Interviewer: The binder covers a patch of strands and loops on a DUF4377 domain-containing protein from Acinetobacter stercoris. The target reads: MKYFIFSLLIPLTGLICTQTQASPSNNYKTVYFEIAPHTKKCTGEGTFNCLQVKELKYNHGKKVYLDKNWKSFYGNIQGFTHNPKQVNIVKLKEYKVHNPPADASSLRYELDKIIEQKSIQ

The starting nanobody reads: QVQLQESGGGLVQAGGSLRVSCAASGRTFSFAFMAWFRQAPGKEREFLAAMFWDGGANYGDSVRGRFTISRDYAKNSVDLQLDGLRPEDTAVYYCAAVRLLKDRSFERGKHYWGQGTQVTVSS

In silico complex, binder last:
Amino acid sequence: MKYFIFSLLIPLTGLICTQTQASPSNNYKTVYFEIAPHTKKCTGEGTFNCLQVKELKYNHGKKVYLDKNWKSFYGNIQGFTHNPKQVNIVKLKEYKVHNPPADASSLRYELDKIIEQKSIQ
Amino acid sequence: QVQLQESGGGLVQAGGSLRVSCAASGRTFSFAFMAWFRQAPGKEREFLAAMFWDGGANYGDSVRGRFTISRDYAKNSVDLQLDGLRPEDTAVYYCAAVRLLKDRSFERGKHYWGQGTQVTVSS
Repeated sequence: MKYFIFSLLIPLTGLICTQTQASPSNNYKTVYFEIAPHTKKCTGEGTFNCLQVKELKYNHGKKVYLDKNWKSFYGNIQGFTHNPKQVNIVKLKEYKVHNPPADASSLRYELDKIIEQKSIQ
Repeated sequence: QVQLQESGGGLVQAGGSLRVSCAASGRTFSFAFMAWFRQAPGKEREFLAAMFWDGGANYGDSVRGRFTISRDYAKNSVDLQLDGLRPEDTAVYYCAAVRLLKDRSFERGKHYWGQGTQVTVSS
């Protein structure tokens, strides 16, 4: 290689102050919960109740439960309102929170769609 | 160890309002949720409201529409606005927090209680 680097210092001044606003990544994982009509006390004291949940996935359009028994869900599902007369299967967006505060969950859940809803008597 | 301290209780006439506050010692709003309970003599602690770390809120049926939970980032506190107070709202109001294990929303974490603040509603 036998050519010199040009000192081409054409002033690029005043050219570009495009501040690209950093958008947070919207990367999420799709998960499915079945949500029971009943709730269960989960703090050991008082009357606070947690949603009872079974995790599931779909293989070739068929439900595959990852849990045999209901388990307490200590988080929040943004956009979901629990109804004690319904069983719901919900499709959720699960986000991993980058750099969560200490002692916080690193997972956040938003309702994407109600897949199934069955009223109970 | 984390400690919770309630403040803002007192005596108020029926129909009045109070604001109770819960401050955590240290620098954390990092609990899975912070919640308000109350306990009248001879009764179990009753859930009033919860504030999740993601900004979600839930309310107990007895106080829905009258009480409002909020977060004050400047004061590092979780507050409960008590409106339309009635004599049956007389109780000790407790703050609680629940820590979750990282990356898990299905495992019970450590639970913290404050000392309580008295709210007395006279007719």

What are we going on?

Designer: Every structure and binding outcome here is computed; none is measured. Both chains are numbered sequentially, without antibody numbering. Each step is compared with the template, the best design so far.

Interviewer: Is binding diminished by Phe33→Gln in CDR1 with Leu100→Tyr and Ser105→Trp in CDR3?

Designer: Yes, predicted binding falls, and no reliable pose emerges. The binder's Phe33 rests against target Thr43 and Phe48, Leu100 grazes the target, and Ser105 shares a backbone hydrogen bond with target Tyr74. Losing a ring or adding bulk could each be responsible.

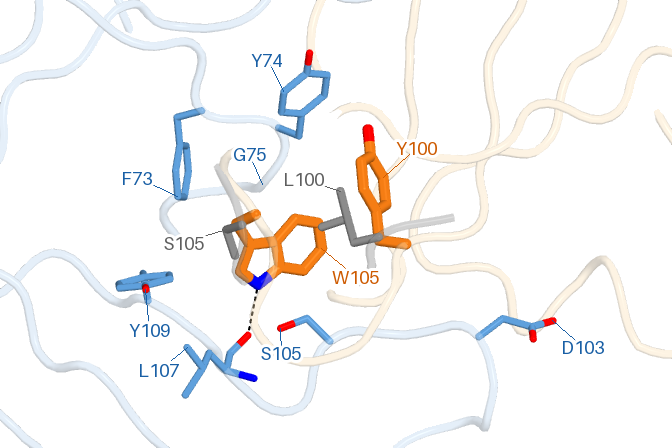
Ser105→Trp and Leu100→Tyr near target Phe73, Tyr74 and Ser105, with old side chains gray, new ones orange and target residues blue. Only one of the repeated predictions is pictured each time, with dashes for its possible hydrogen bonds; the description keeps to bonds found in a majority of the models.

Interviewer: Would you keep Trp53→Tyr and Asp54→Leu in CDR2, with Arg108→Met in CDR3?

Designer: Drop them; modelled binding suffers and placement becomes uncertain. The binder's Trp53 spans target Val97, Ser105, Leu107 and Arg108, and Asp54 hydrogen-bonds to target Gln78, which a leucine side chain cannot do. The binder's Arg108 lies against target Tyr74. No single culprit is isolated.

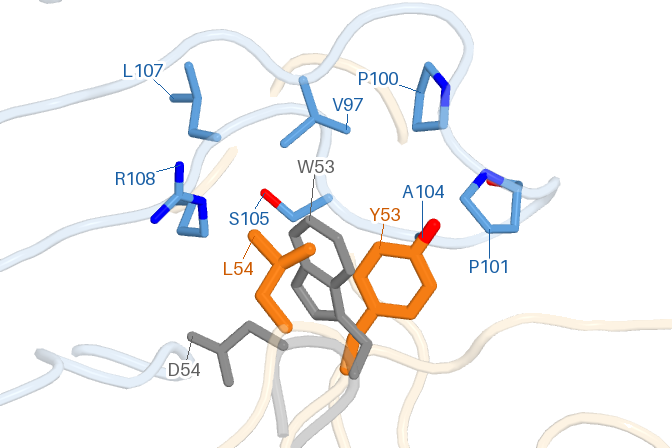
Trp53→Tyr and Asp54→Leu, overlaid on the template pose near target Val97, Leu107 and Arg108.

Interviewer: Is Leu100→Phe a gain-of-affinity substitution?

Designer: No, predicted affinity is about unchanged, so the template stays. Leucine brushes target Ser105, and the ring only brushes target Ser106. Elsewhere, one hydrogen bond replaces another.

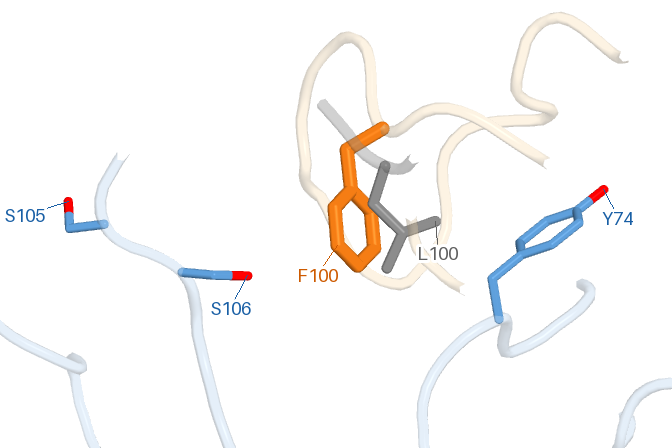
Leu100→Phe beside target Tyr74, Ser105 and Ser106.

Interviewer: Do Phe31→Tyr in CDR1, Asp54→Thr and Asp103→Leu in CDR3 diminish binding?

Designer: Yes, the prediction worsens, without a dependable pose. The binder's Phe31 has little contact, but its two aspartates hydrogen-bond to target Gln78 and Ser106, so losing those polar links may matter.

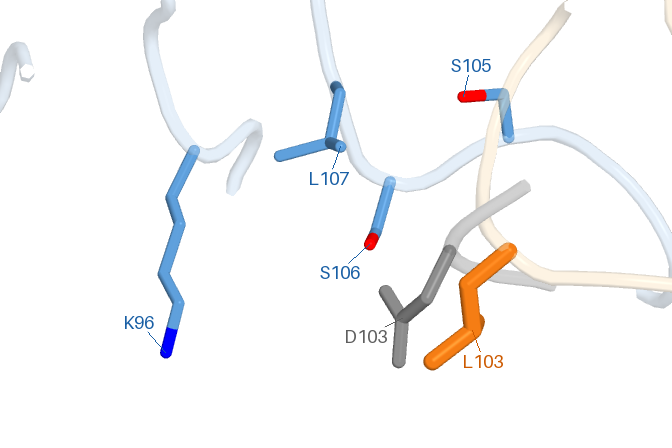
Asp103→Leu near target Lys96, Ser106 and Leu107.

Interviewer: Keep or drop Phe52→Thr in CDR2?

Designer: Drop it; predicted binding suffers and the pose is unresolved. The ring covers target Gly75 and Asn76, a surface that threonine is probably too short to fill.

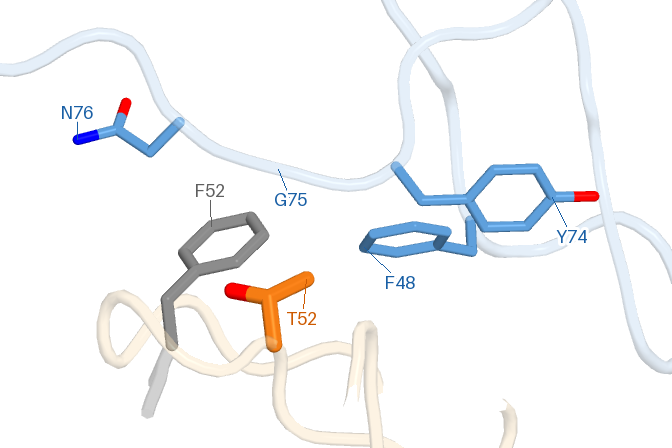
Phe52→Thr near target Phe48, Gly75 and Asn76.

Interviewer: Is affinity gained with Ser30→Gly in CDR1, Gly56→His in CDR2 and Glu107→Ile in CDR3?

Designer: Yes, predicted affinity improves, and this becomes the template. Gly30 stays peripheral, while His56 settles against target Asn76, which glycine only skimmed. Ile107 trades glutamate's faint contact with target Tyr74 for packing against target Lys71. The backbone bond to Tyr74 passes from the binder's Ser105 to its Phe106. Added packing may help, but the three mutations share the credit.

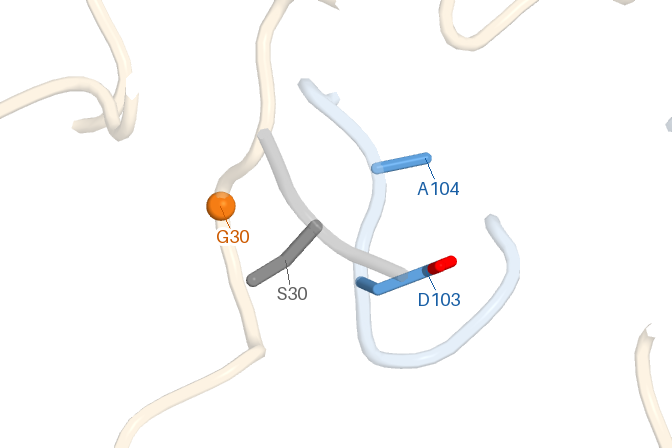
Ser30→Gly near target Asp103 and Ala104, with the old binder overlaid on the new pose.

Interviewer: Is binding diminished by Phe52→Trp, Asp54→Thr and Phe106→Val?

Designer: Yes, sharply in the prediction, with no trustworthy pose. The binder's Phe52 now also meets target Phe48, while Asp54 contributes little contact. Its Phe106 nestles among target Phe73, Tyr74, Gly75, Ser105, Leu107 and Tyr109. Valine may leave a gap there, or tryptophan may crowd position 52.

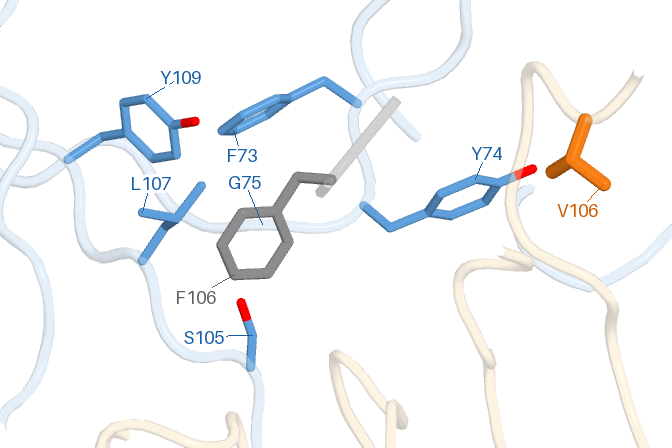
Phe106→Val, overlaid on the template pose near target Phe73, Tyr74 and Tyr109.

Interviewer: Would you keep Ala32→Phe in CDR1?

Designer: Drop it; modelled binding suffers badly and docking is unclear. Alanine's methyl already sits against target Tyr74, so a ring probably has no room.

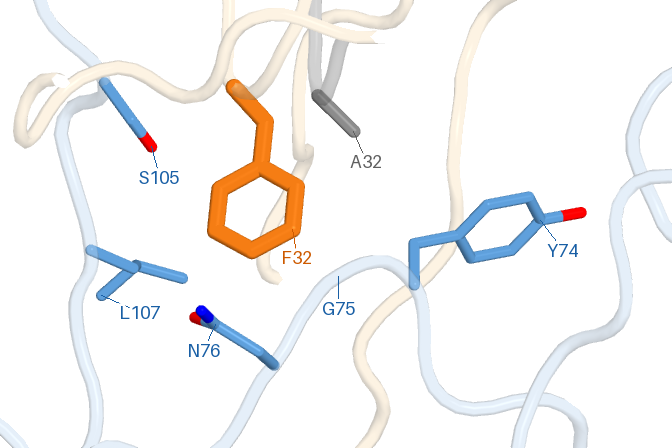
Ala32→Phe near target Tyr74, Gly75 and Asn76.

Interviewer: Does Gly109→Leu in CDR3 raise affinity?

Designer: No, it greatly reduces predicted affinity, leaving no convincing pose. Glycine only skims target Tyr74. Leucine might collide there, or the loop may need glycine's backbone freedom.

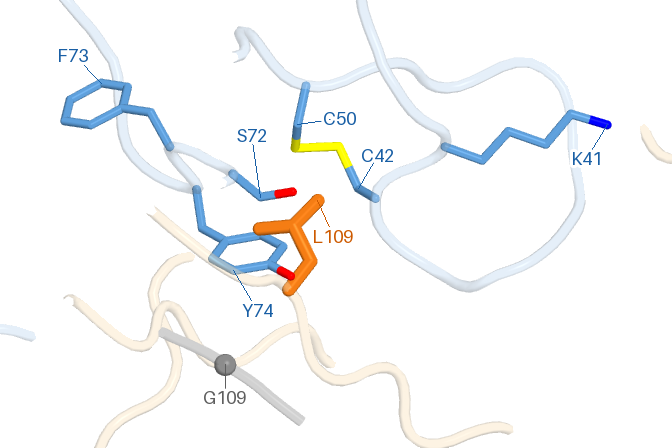
Gly109→Leu, overlaid on the template pose near target Ser72, Phe73 and Tyr74.

Interviewer: Is binding diminished in the Phe29→Leu variant, in CDR1?

Designer: No, it is predicted to be about the same, and the template stays. The ring grazes target Ala102 and Asp103. Leucine fits closer to Ala102, apparently to little effect.

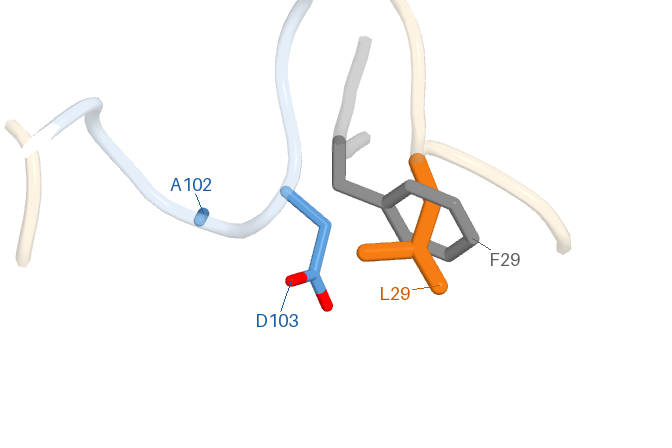
Phe29→Leu beside target Ala102 and Asp103.

Interviewer: Keep or drop Phe31→Leu, Gly55→Pro in CDR2 and Ile107→Leu?

Designer: Drop them; predicted binding suffers. The pose shifts, and binder position 31 loses its backbone bonds to target Asp103 and Ser105. Pro55 gains a contact with target Gln21, but the binder's Leu107 leaves target Lys71 and merely brushes Ser72 and Tyr74. The losses seem to outweigh the gains.

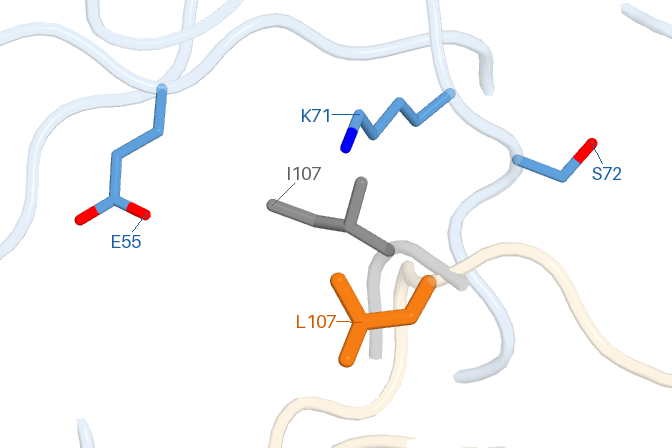
Ile107→Leu near target Glu55, Lys71 and Ser72.

Interviewer: Do Phe31→His, Asn58→Ala in CDR2 and Arg108→Tyr gain affinity?

Designer: No, computed affinity falls steeply, and placement is unreliable. The binder's Phe31 lies against target Asp103, but its Asn58 has no stable contact and its Arg108 only slight ones. The contacts don't explain so large a loss.

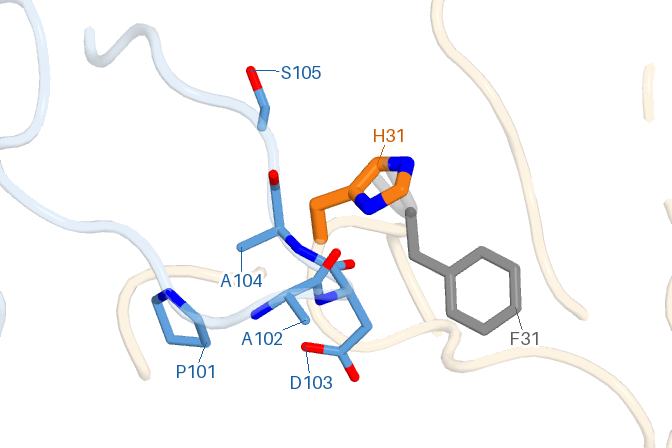
Phe31→His, overlaid on the template pose near target Asp103 and Ser105.

Interviewer: Do Phe31→Asn, Gly55→Tyr and Phe106→Gln diminish binding?

Designer: Yes, greatly in the model, which finds no credible pose. The binder's Gly55 has no lasting contact, while two contacting rings become polar amides. Glutamine seems a poor match for target Phe73, Leu107 and Tyr109, though its effect isn't isolated.

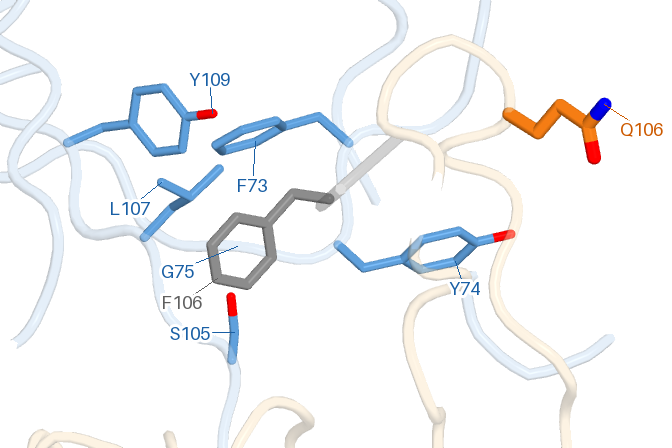
Phe106→Gln, overlaid on the template pose near target Phe73, Leu107 and Tyr109.

Interviewer: Would you keep Phe31→Trp?

Designer: Either way; predicted binding hardly shifts, so the template stays. Tryptophan only grazes target Asp103 and Ser105, where phenylalanine made backbone bonds. Those bonds therefore look dispensable, and may not explain the earlier losses involving this position.

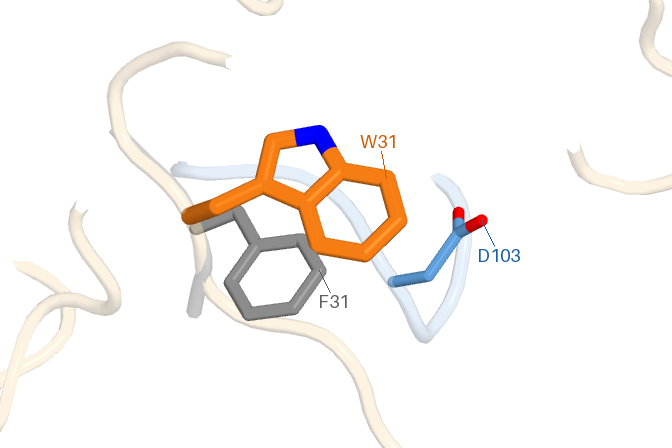
Phe31→Trp beside target Asp103.

Interviewer: Is affinity gained with Thr28→Val in CDR1, Phe33→Leu and Trp53→Tyr?

Designer: No, predicted affinity drops heavily, with no settled pose. The binder's Thr28 is marginal, but its Phe33 touches target Cys42, Thr43, Phe48 and Tyr74. Its Trp53 covers the stretch around target Leu107 and hydrogen-bonds to that residue's backbone. Shrinking either aromatic could cost contact.

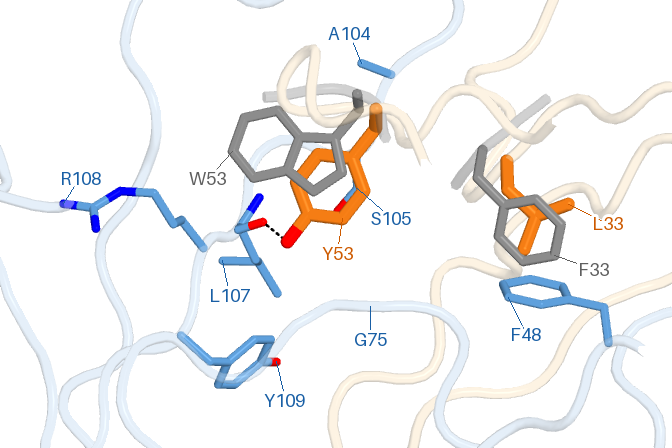
Trp53→Tyr and Phe33→Leu near target Phe48, Leu107 and Arg108.

Interviewer: Is binding diminished by Val98→Tyr, Phe106→Leu and Gly109→Gln, all in CDR3?

Designer: Yes, predicted binding is far weaker and the pose uncertain. All three binder residues meet target Tyr74. Enlarging two may crowd it, while leucine gives up the broad face of Phe106.

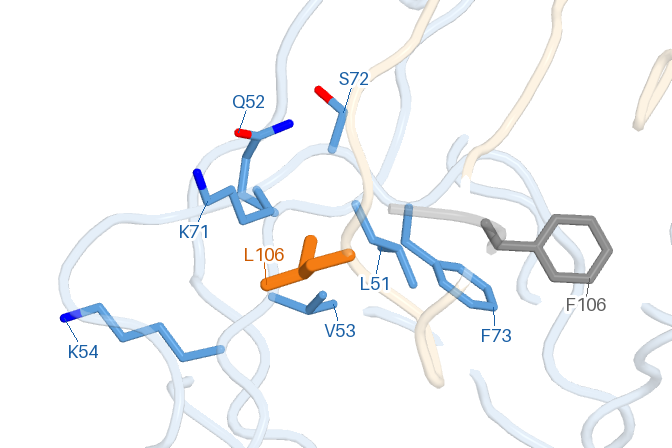
Phe106→Leu, overlaid on the template pose near target Val53, Lys71 and Phe73.

Interviewer: Keep or drop Ile107→Phe?

Designer: Keep it; predicted binding improves greatly, making this the template. Isoleucine leans on target Lys71 alone, whereas the ring reaches target Phe33, Val53, Glu55, Lys71 and Phe73. The binder's Phe106 occupied that pocket in the starting design before moving next door. Filling both sites probably outweighs the few contacts lost elsewhere.

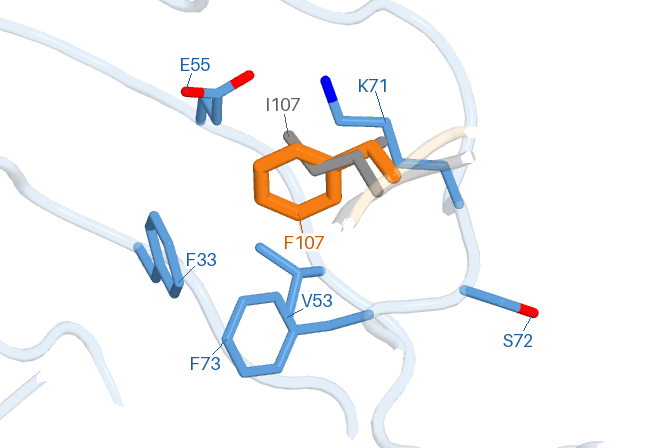
Ile107→Phe among target Phe33, Val53, Glu55, Lys71 and Phe73.

Interviewer: Which design is best overall?

Designer: This one, carrying Ser30→Gly, Gly56→His and Glu107→Phe. It is predicted to bind far better than the start, with a confidently modelled interface: QVQLQESGGGLVQAGGSLRVSCAASGRTFGFAFMAWFRQAPGKEREFLAAMFWDGHANYGDSVRGRFTISRDYAKNSVDLQLDGLRPEDTAVYYCAAVRLLKDRSFFRGKHYWGQGTQVTVSS

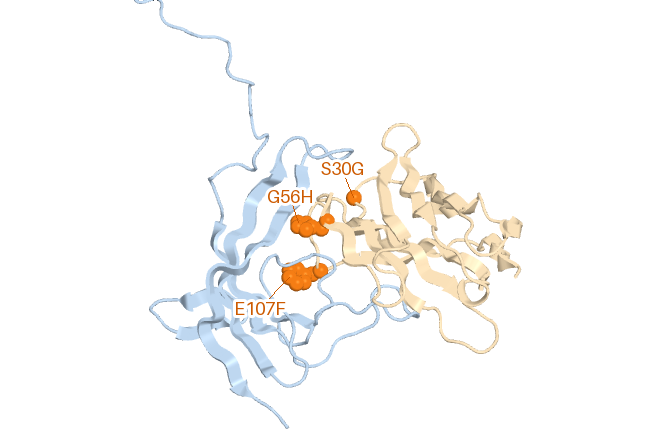
The final complex, target pale blue and binder pale orange, with side chains that differ from the start as orange spheres.

Interviewer: What does this target want from a binder?

Designer: The predictions favor neighbouring aromatics in CDR3: Phe107 in the pocket by target Val53 and Phe73, and Phe106 by target Tyr74 and Tyr109, although 106 is only ever mutated in combination. They also favor the binder's Phe52 over target Gly75 and Asn76.

In the model, the binder's Phe33, Phe37 and Phe47 gather around target Phe48. Its framework Glu44 and Arg45 form salt bridges with target Lys41 and Glu45, and its His111 and Trp113 hydrogen-bond to the backbone of target Thr43.

Binder positions 29, 31 and 100 accept the hydrophobic swaps tried singly, without predicted gain. Avoid shrinking the central rings, and keep the binder's Ala32 and Gly109 small, since bulk at either spot beside target Tyr74 is predicted to cost heavily.